# An antibody Fv against a YokE-like PH domain

The target is a YokE-like PH domain-containing protein from Brumimicrobium: MLYLTSFKDKEVDKEINQAVGKPFNIKDIIFKKVGVIGSSRMEVIEYSKLFVSAMNKSKQAVQANIGLRPNGIVVVLNIRLSDYTWVIPYHYLSIFKTDLLVIHSQGEFLKLKINEDQNKKFIDKILKLKNEQVGGDYYG

The starting antibody Fv: VH: EVQLVESGGGLVQPGGSLRLSCAASGYGSSSGVINWVRQAPGKGLEWVGMISMYDGKTRYNQKFKDRFTISVDKSKNTLYLQMNSLRAEDTAVYYCARLNQRSPAEPFDYWGQGTLVTVSS VL: DIQMTQSPSSLSASVGDRVTITCRASKTIYYNLAWYQQKPGKAPKLLIYSADKLQSGVPSRFSGSGSGTDFTLTISSLQPEDFATYYCQQSFDDPYTFGQGTKVEIK

In silico complex, binder last:
């Protein structure tokens, strides 16, 4: 689900929290040692049909960042004066690291330009947390 | 469900001013993006602008920006359309309508019943 | 401003007819199109969003299609409650603009 999130809405927030859990608070970061909960911005290189309505509103390169949630991730797109949030529970998440970062969920995708080692480490953290929660051995 | 009720319409002379209200109620009404849309008698629909009920951010049809101001009173869960320097062509039914933030296509999923503004000498 | 042109401006049809209304944008709007129904003295009601997605609570006889510049609203079997004026609306660029409307009348 891709939401318009540049304008705050309590019902949208509730739906996002139901899907992937509430944002980590200061206690979670400190006492549960959650650590880094977000990536820096990465340029969107390719995108699937879900993003066409939003992406084509921008005449400039679109930046995205990934946020960590207890049960999945959020991918925030900055498009003109608007923010859109792609909400992905871990059980619908697939990530591939090629020369691009490829995020897949339910037949939709984004391809992002990896620009920093900290982003690479953050992606590895997401994959670890996904494997722990899904409870499956995805040998890969 | 969200309910939207417009008020403050009436008869005004050219060059006059009028402030319309849109009272929001129901589940989720204290947040979200509300639009003003107008319809001249027997004519189509025209977008005036939008405002966030939460933080007051606005976007305008530039046609109206010099004469019309959209604002919100969060404590009353009410938004306003301040209209100045009114002209005969501003005669219309004025609607408020909620933007659906669950779609990147941004459709208007709930509408009020409108309030009539008549600009006549 | 993106101009939205509807065809026809009005039509007469009988209950049970298949009705097709078209909407053309002056430039590509991709899938950023909605369709509304408006009955006399009433506010518009959302029918279709994202060009082809049915709004919750809207009967399945309504469908939308198209992308880019050319869009179609179809009513597969017209019912008595469907006699109304229909508007398309683009949300690709400010200002958001509407078509001039298509009035569907009883024959």

HC and LC mark the antibody's heavy- and light-chain residues, and residues without a chain label belong to the target. Numbering is sequential along each chain. All structures and binding outcomes here are computational predictions, and none comes from an assay.

The site runs from the strand L2–L4, through a loop bearing F7 and K8, into a helix presenting the acids E11 and E15. It also includes a helix carrying S53, N56 and K57, and nearby R80 and Y84. Each variant is compared with its parent, the best design so far.

## HC CDR2 and the tip of CDR3

Let's consider HC K57->R/S103->E/P104->F. It is predicted to help binding, and becomes the parent. HC R57 keeps the lysine's contact with F7 and adds a hydrogen bond to the S6 backbone. HC E103, like the serine, only grazes the target's N-terminus. HC F104 lies against S53 and Y84, giving up the proline's L2 contact and backbone hydrogen bond to K57.

Elsewhere, HC S30 gains a hydrogen bond to K10 and HC R98 a salt bridge with E11, while HC Y27 and LC N32 lose hydrogen bonds. Arginine's extra donors and phenylalanine's broad ring may both contribute, but their effects cannot be separated.

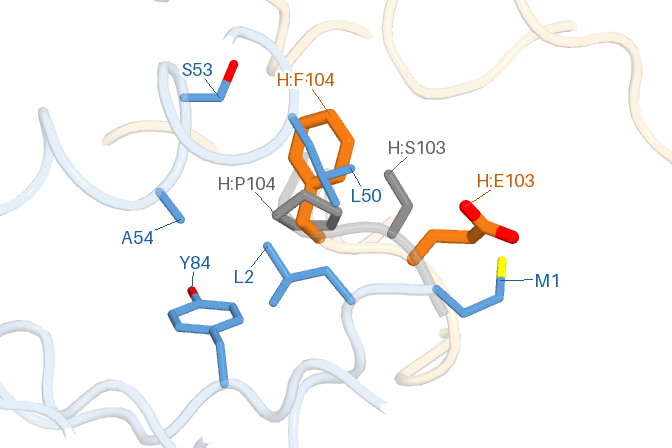
HC P104->F/S103->E near M1, L2, S53 and Y84, with old side chains gray, new ones orange and target residues blue. In every panel, a dashed line is a polar contact in that particular model; the text counts only contacts that most of the models share.

The HC R102->K variant is predicted to bind better, and is carried forward. The arginine rests against Y3 and E15, forming a salt bridge with the latter. Lysine preserves these contacts and also pairs with E11, suggesting that its compact charged tip fits better between the helix's acids.

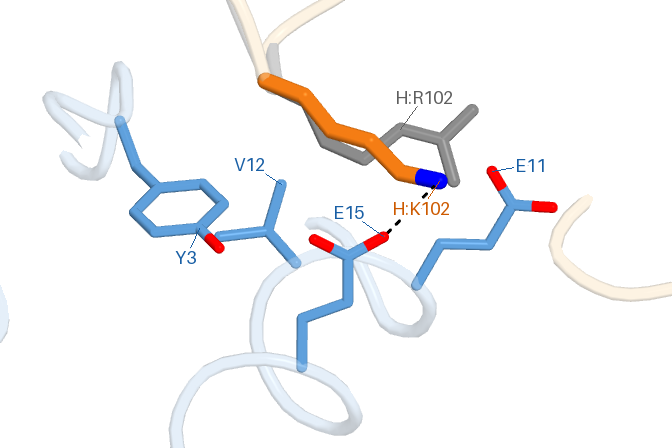
HC R102->K beside Y3, E11, V12 and E15.

## LC CDR3

Think of LC F92->M as a neutral substitution for predicted binding, so the parent stays. Phenylalanine touches N56 and K57, and methionine only K57. An aromatic ring appears dispensable here.

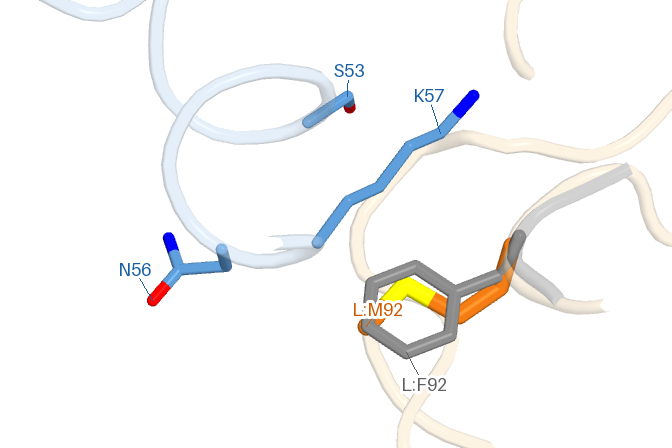
LC F92->M beside S53, N56 and K57.

For LC P95->S, the prediction is essentially no change from the parent, which is retained. Neither residue holds a contact with the target. HC R59 now meets F7 and LC D94 forms a salt bridge with R80, without evident net benefit.

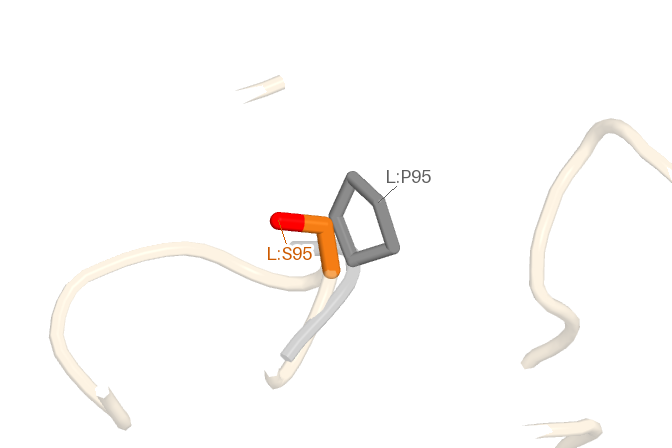
LC P95->S, with no target residue near enough to draw.

## Around F7, K8 and the K57 helix

HC S31->Q/Y54->Q/E106->L greatly weakens predicted binding and is discarded. In the parent, HC S31 hydrogen-bonds to the K10 backbone, HC Y54 lies along K8, and HC E106 pairs with K57 and hydrogen-bonds to Y84. The variant cannot be placed reliably, so its contacts are unknown. Leucine cannot supply glutamate's polar bonds, although either glutamine could also be responsible.

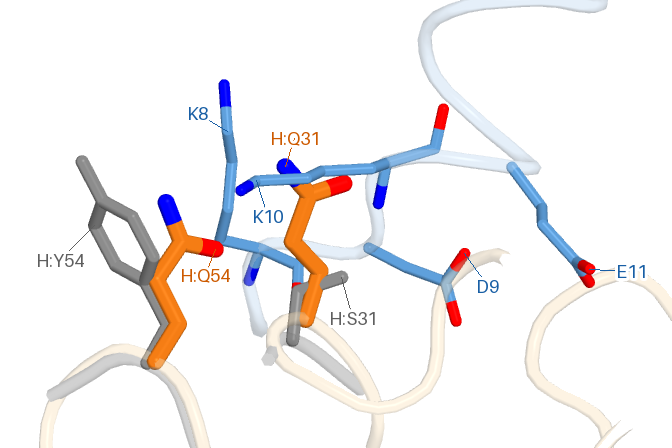
HC S31->Q/Y54->Q laid onto the parent's pose, near K8, D9, K10 and E11.

Let's turn to HC A105->S with LC F92->M/P95->S. The combination is predicted to help binding, and becomes the parent. HC 105 and LC 95 make no lasting target contact before or after, while LC M92 touches N56 and K57 as phenylalanine does. The HC F104 backbone gains a hydrogen bond to K57, and the contacts of HC R59 with F7 and LC D94 with R80 reappear.

Each LC substitution is neutral alone, so the gain may come from HC S105 subtly reshaping its loop, or from the substitutions acting together.

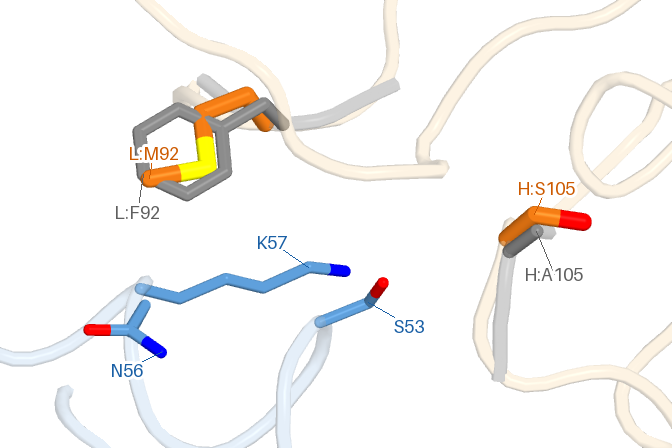
LC F92->M and HC A105->S, with S53, N56 and K57.

The HC S52->V variant is predicted to bind worse, and is dropped. Both side chains touch F7. With valine, HC M50 also reaches that ring, but HC R59 leaves it and HC F104 loses its backbone bond to K57. The branched side chain may crowd F7 and shift the fit, so added hydrophobicity need not help, even beside an aromatic residue.

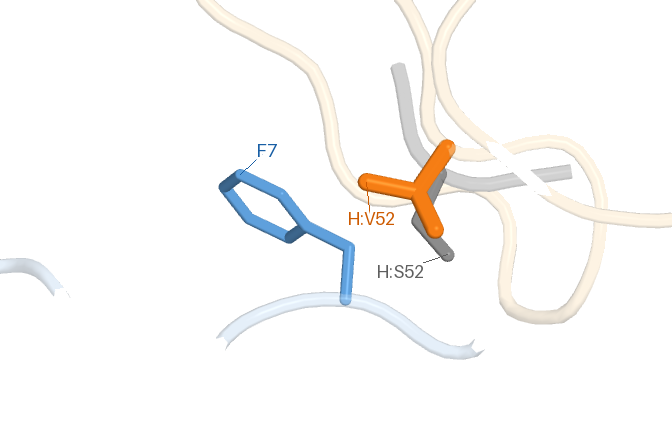
HC S52->V beside F7.

## The CDR1 loops and their neighbors

Think of HC Y27->D/Y54->V/R98->V as a large downgrade to predicted binding; the parent stays. There, HC Y27 lies against E11, HC Y54 against K8, and HC R98 now pairs with D9. No dependable structure emerges for the variant complex. Adding an acid and removing a base near D9 and E11 probably spoils the charge match, and valine offers K8 less surface.

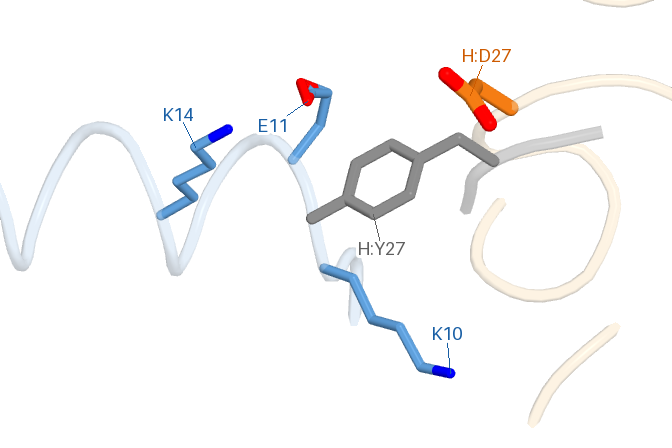
HC Y27->D near K10, E11 and K14.

For HC G32->Y/L99->I with LC M92->F, the prediction is a steep regression, and the variant is set aside. In the parent, HC G32 bonds backbone to backbone with K8, HC L99 only brushes L4, and LC M92 touches N56 and K57. The new contacts are uncertain. Because phenylalanine is tolerated at LC 92 in earlier designs, suspicion falls on the HC changes, especially a bulky ring where glycine allows close approach.

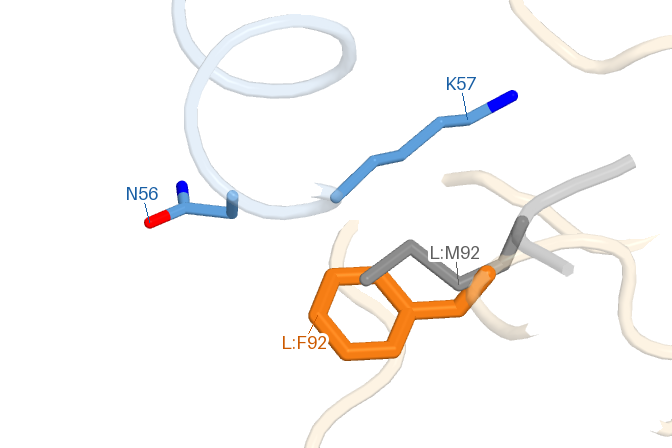
LC M92->F beside N56 and K57.

HC S31->F/Y54->F with LC Y31->P sharply weakens predicted binding and is rejected. HC F31 loses the serine's hold on K8, D9 and K10, and neighboring HC Y27, HC S30 and HC G32 lose their contacts too. HC F54 still meets K8. LC P31 touches S53 but lacks the tyrosine's backbone hydrogen bond to it.

New contacts, including HC F104 with L2 and L50, do not compensate. A plausible reading is that the ring at HC 31 pries its loop away, though the proline may share the blame.

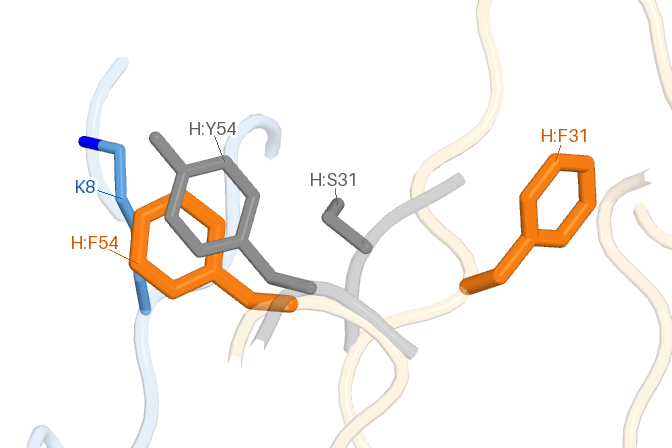
HC S31->F/Y54->F near K8, with the parent laid onto the variant's pose.

## The N-terminal segment and the R80 loop

Let's take HC Q101->I/F104->V with LC D94->V. It is predicted to hurt binding severely, so the parent stands. HC Q101 hydrogen-bonds to the backbone of L4 and F7, HC F104 covers S53 and Y84, and LC D94 pairs with R80. The variant's placement is unresolved, but its aliphatic side chains can form neither hydrogen bonds nor salt bridges, which may explain the loss.

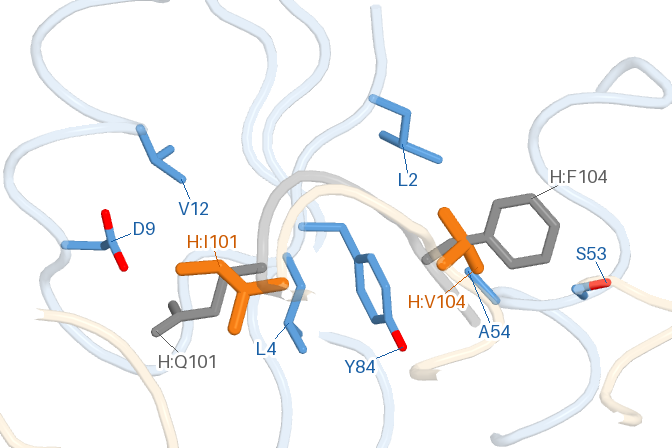
HC Q101->I/F104->V among L2, L4, D9, S53 and Y84.

The HC Y27->F/S31->K/R59->K variant is predicted to bind far worse, and is dropped. In the parent, HC Y27 touches E11, HC S31 nestles against K8–K10, and HC R59 rests on F7 while hydrogen-bonding to S82 and the L81 backbone. Without a trustworthy model of the variant, the causes are conjecture. Lysine at HC 31 may be crowded or repelled, and at HC 59 it may miss arginine's bonding geometry.

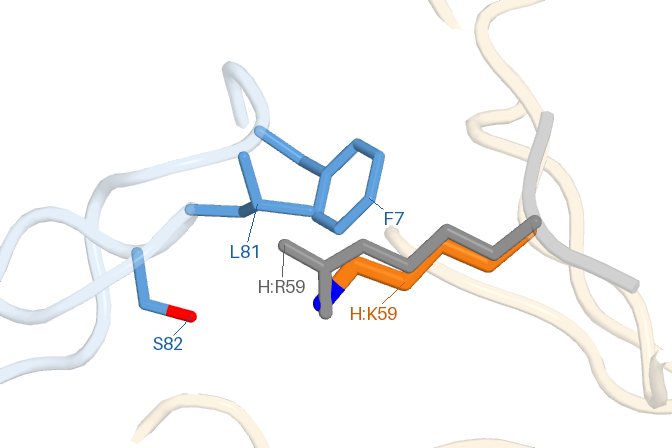
HC R59->K beside F7, L81 and S82.

Think of HC R57->K/R98->Y/L99->I as a major downgrade to expected binding; it is not kept. The substitutions replace the arginines that engage the S6 backbone and D9, and a leucine that skims L4. The variant has no well-defined bound arrangement. Losing the D9 salt bridge is a plausible cause, but HC 98 is never changed alone.

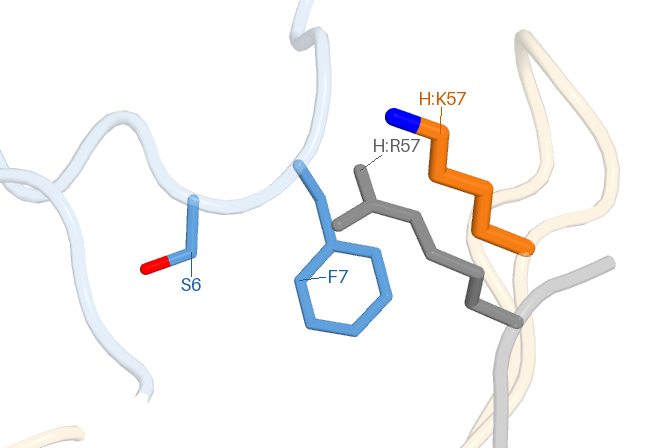
HC R57->K beside S6 and F7.

For HC S30->R/G32->M/K102->D, the prediction is a large regression, and the parent remains. Its HC S30 hydrogen-bonds to K10, HC G32 bonds to the K8 backbone, and HC K102 bridges E11 and E15. The variant's contacts cannot be assigned. Arginine near K10 and aspartate between the glutamates would bring like charges together, while methionine may crowd the glycine's site.

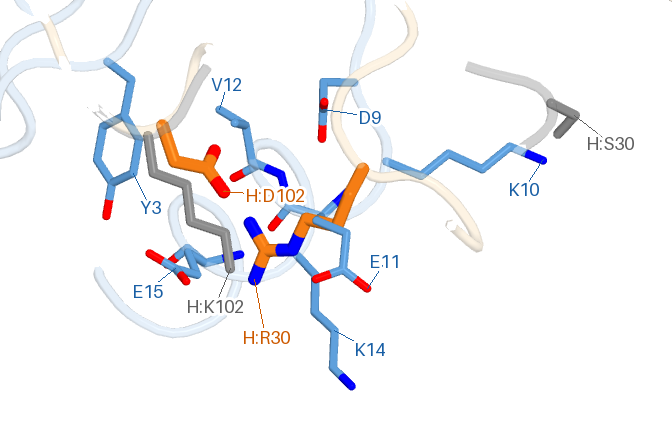
HC S30->R/K102->D laid onto the parent's pose, near Y3, K10, E11 and E15.

## LC CDR1 at S53

LC Y31->S has essentially no effect on predicted binding, and the parent is kept. Both residues hydrogen-bond to S53 through their backbone, which probably explains why the ring is expendable.

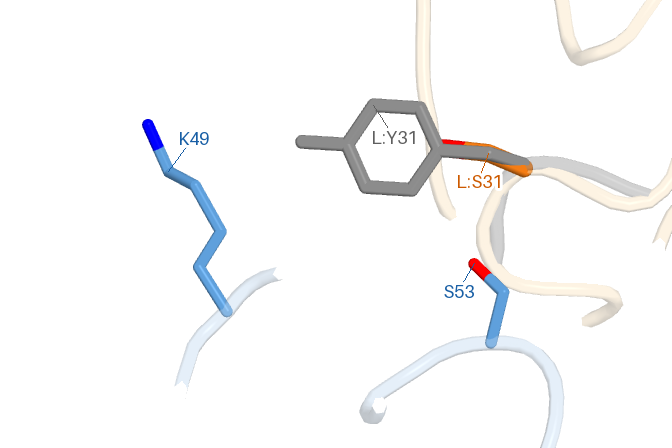
LC Y31->S near K49 and S53.

## The whole interface

The best design carries HC K57->R/R102->K/S103->E/P104->F/A105->S and LC F92->M/P95->S, and is predicted to bind far better than the starting Fv, with a confidently modelled interface.

Its sequence: VH: EVQLVESGGGLVQPGGSLRLSCAASGYGSSSGVINWVRQAPGKGLEWVGMISMYDGRTRYNQKFKDRFTISVDKSKNTLYLQMNSLRAEDTAVYYCARLNQKEFSEPFDYWGQGTLVTVSS VL: DIQMTQSPSSLSASVGDRVTITCRASKTIYYNLAWYQQKPGKAPKLLIYSADKLQSGVPSRFSGSGSGTDFTLTISSLQPEDFATYYCQQSMDDSYTFGQGTKVEIK

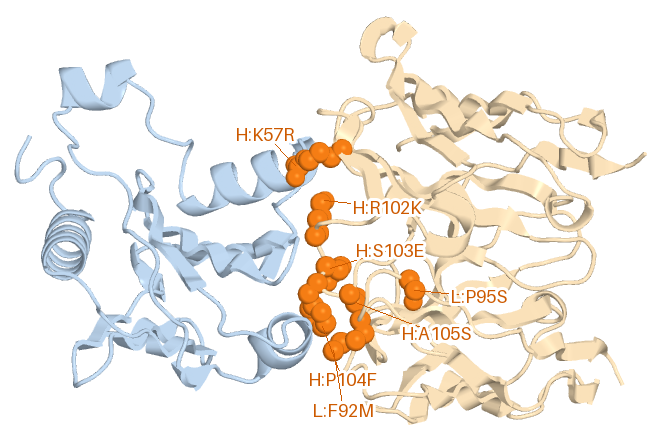
The final complex, with the target pale blue, the Fv pale orange and side chains that differ from the start as orange spheres.

The predictions favor positive charge facing the target's acids, most clearly lysine at HC 102 between E11 and E15. Around F7, they favor serine over valine at HC 52. Other preferences rest on contacts and grouped substitutions: small residues at HC 30–32, hydrogen-bonding arginines at HC 57 and HC 59, glutamine at HC 101 along the L4 strand, and an aromatic ring at HC 104 against Y84. The same evidence favors pairing HC R98 with D9, HC E106 with K57, and LC D94 with R80.

LC 31 accepts tyrosine or serine, and LC 92 phenylalanine or methionine. The predictions disfavor bulk against K8–K10, like charges facing each other, and hydrophobic replacements for side chains that make salt bridges or bond to the target's backbone.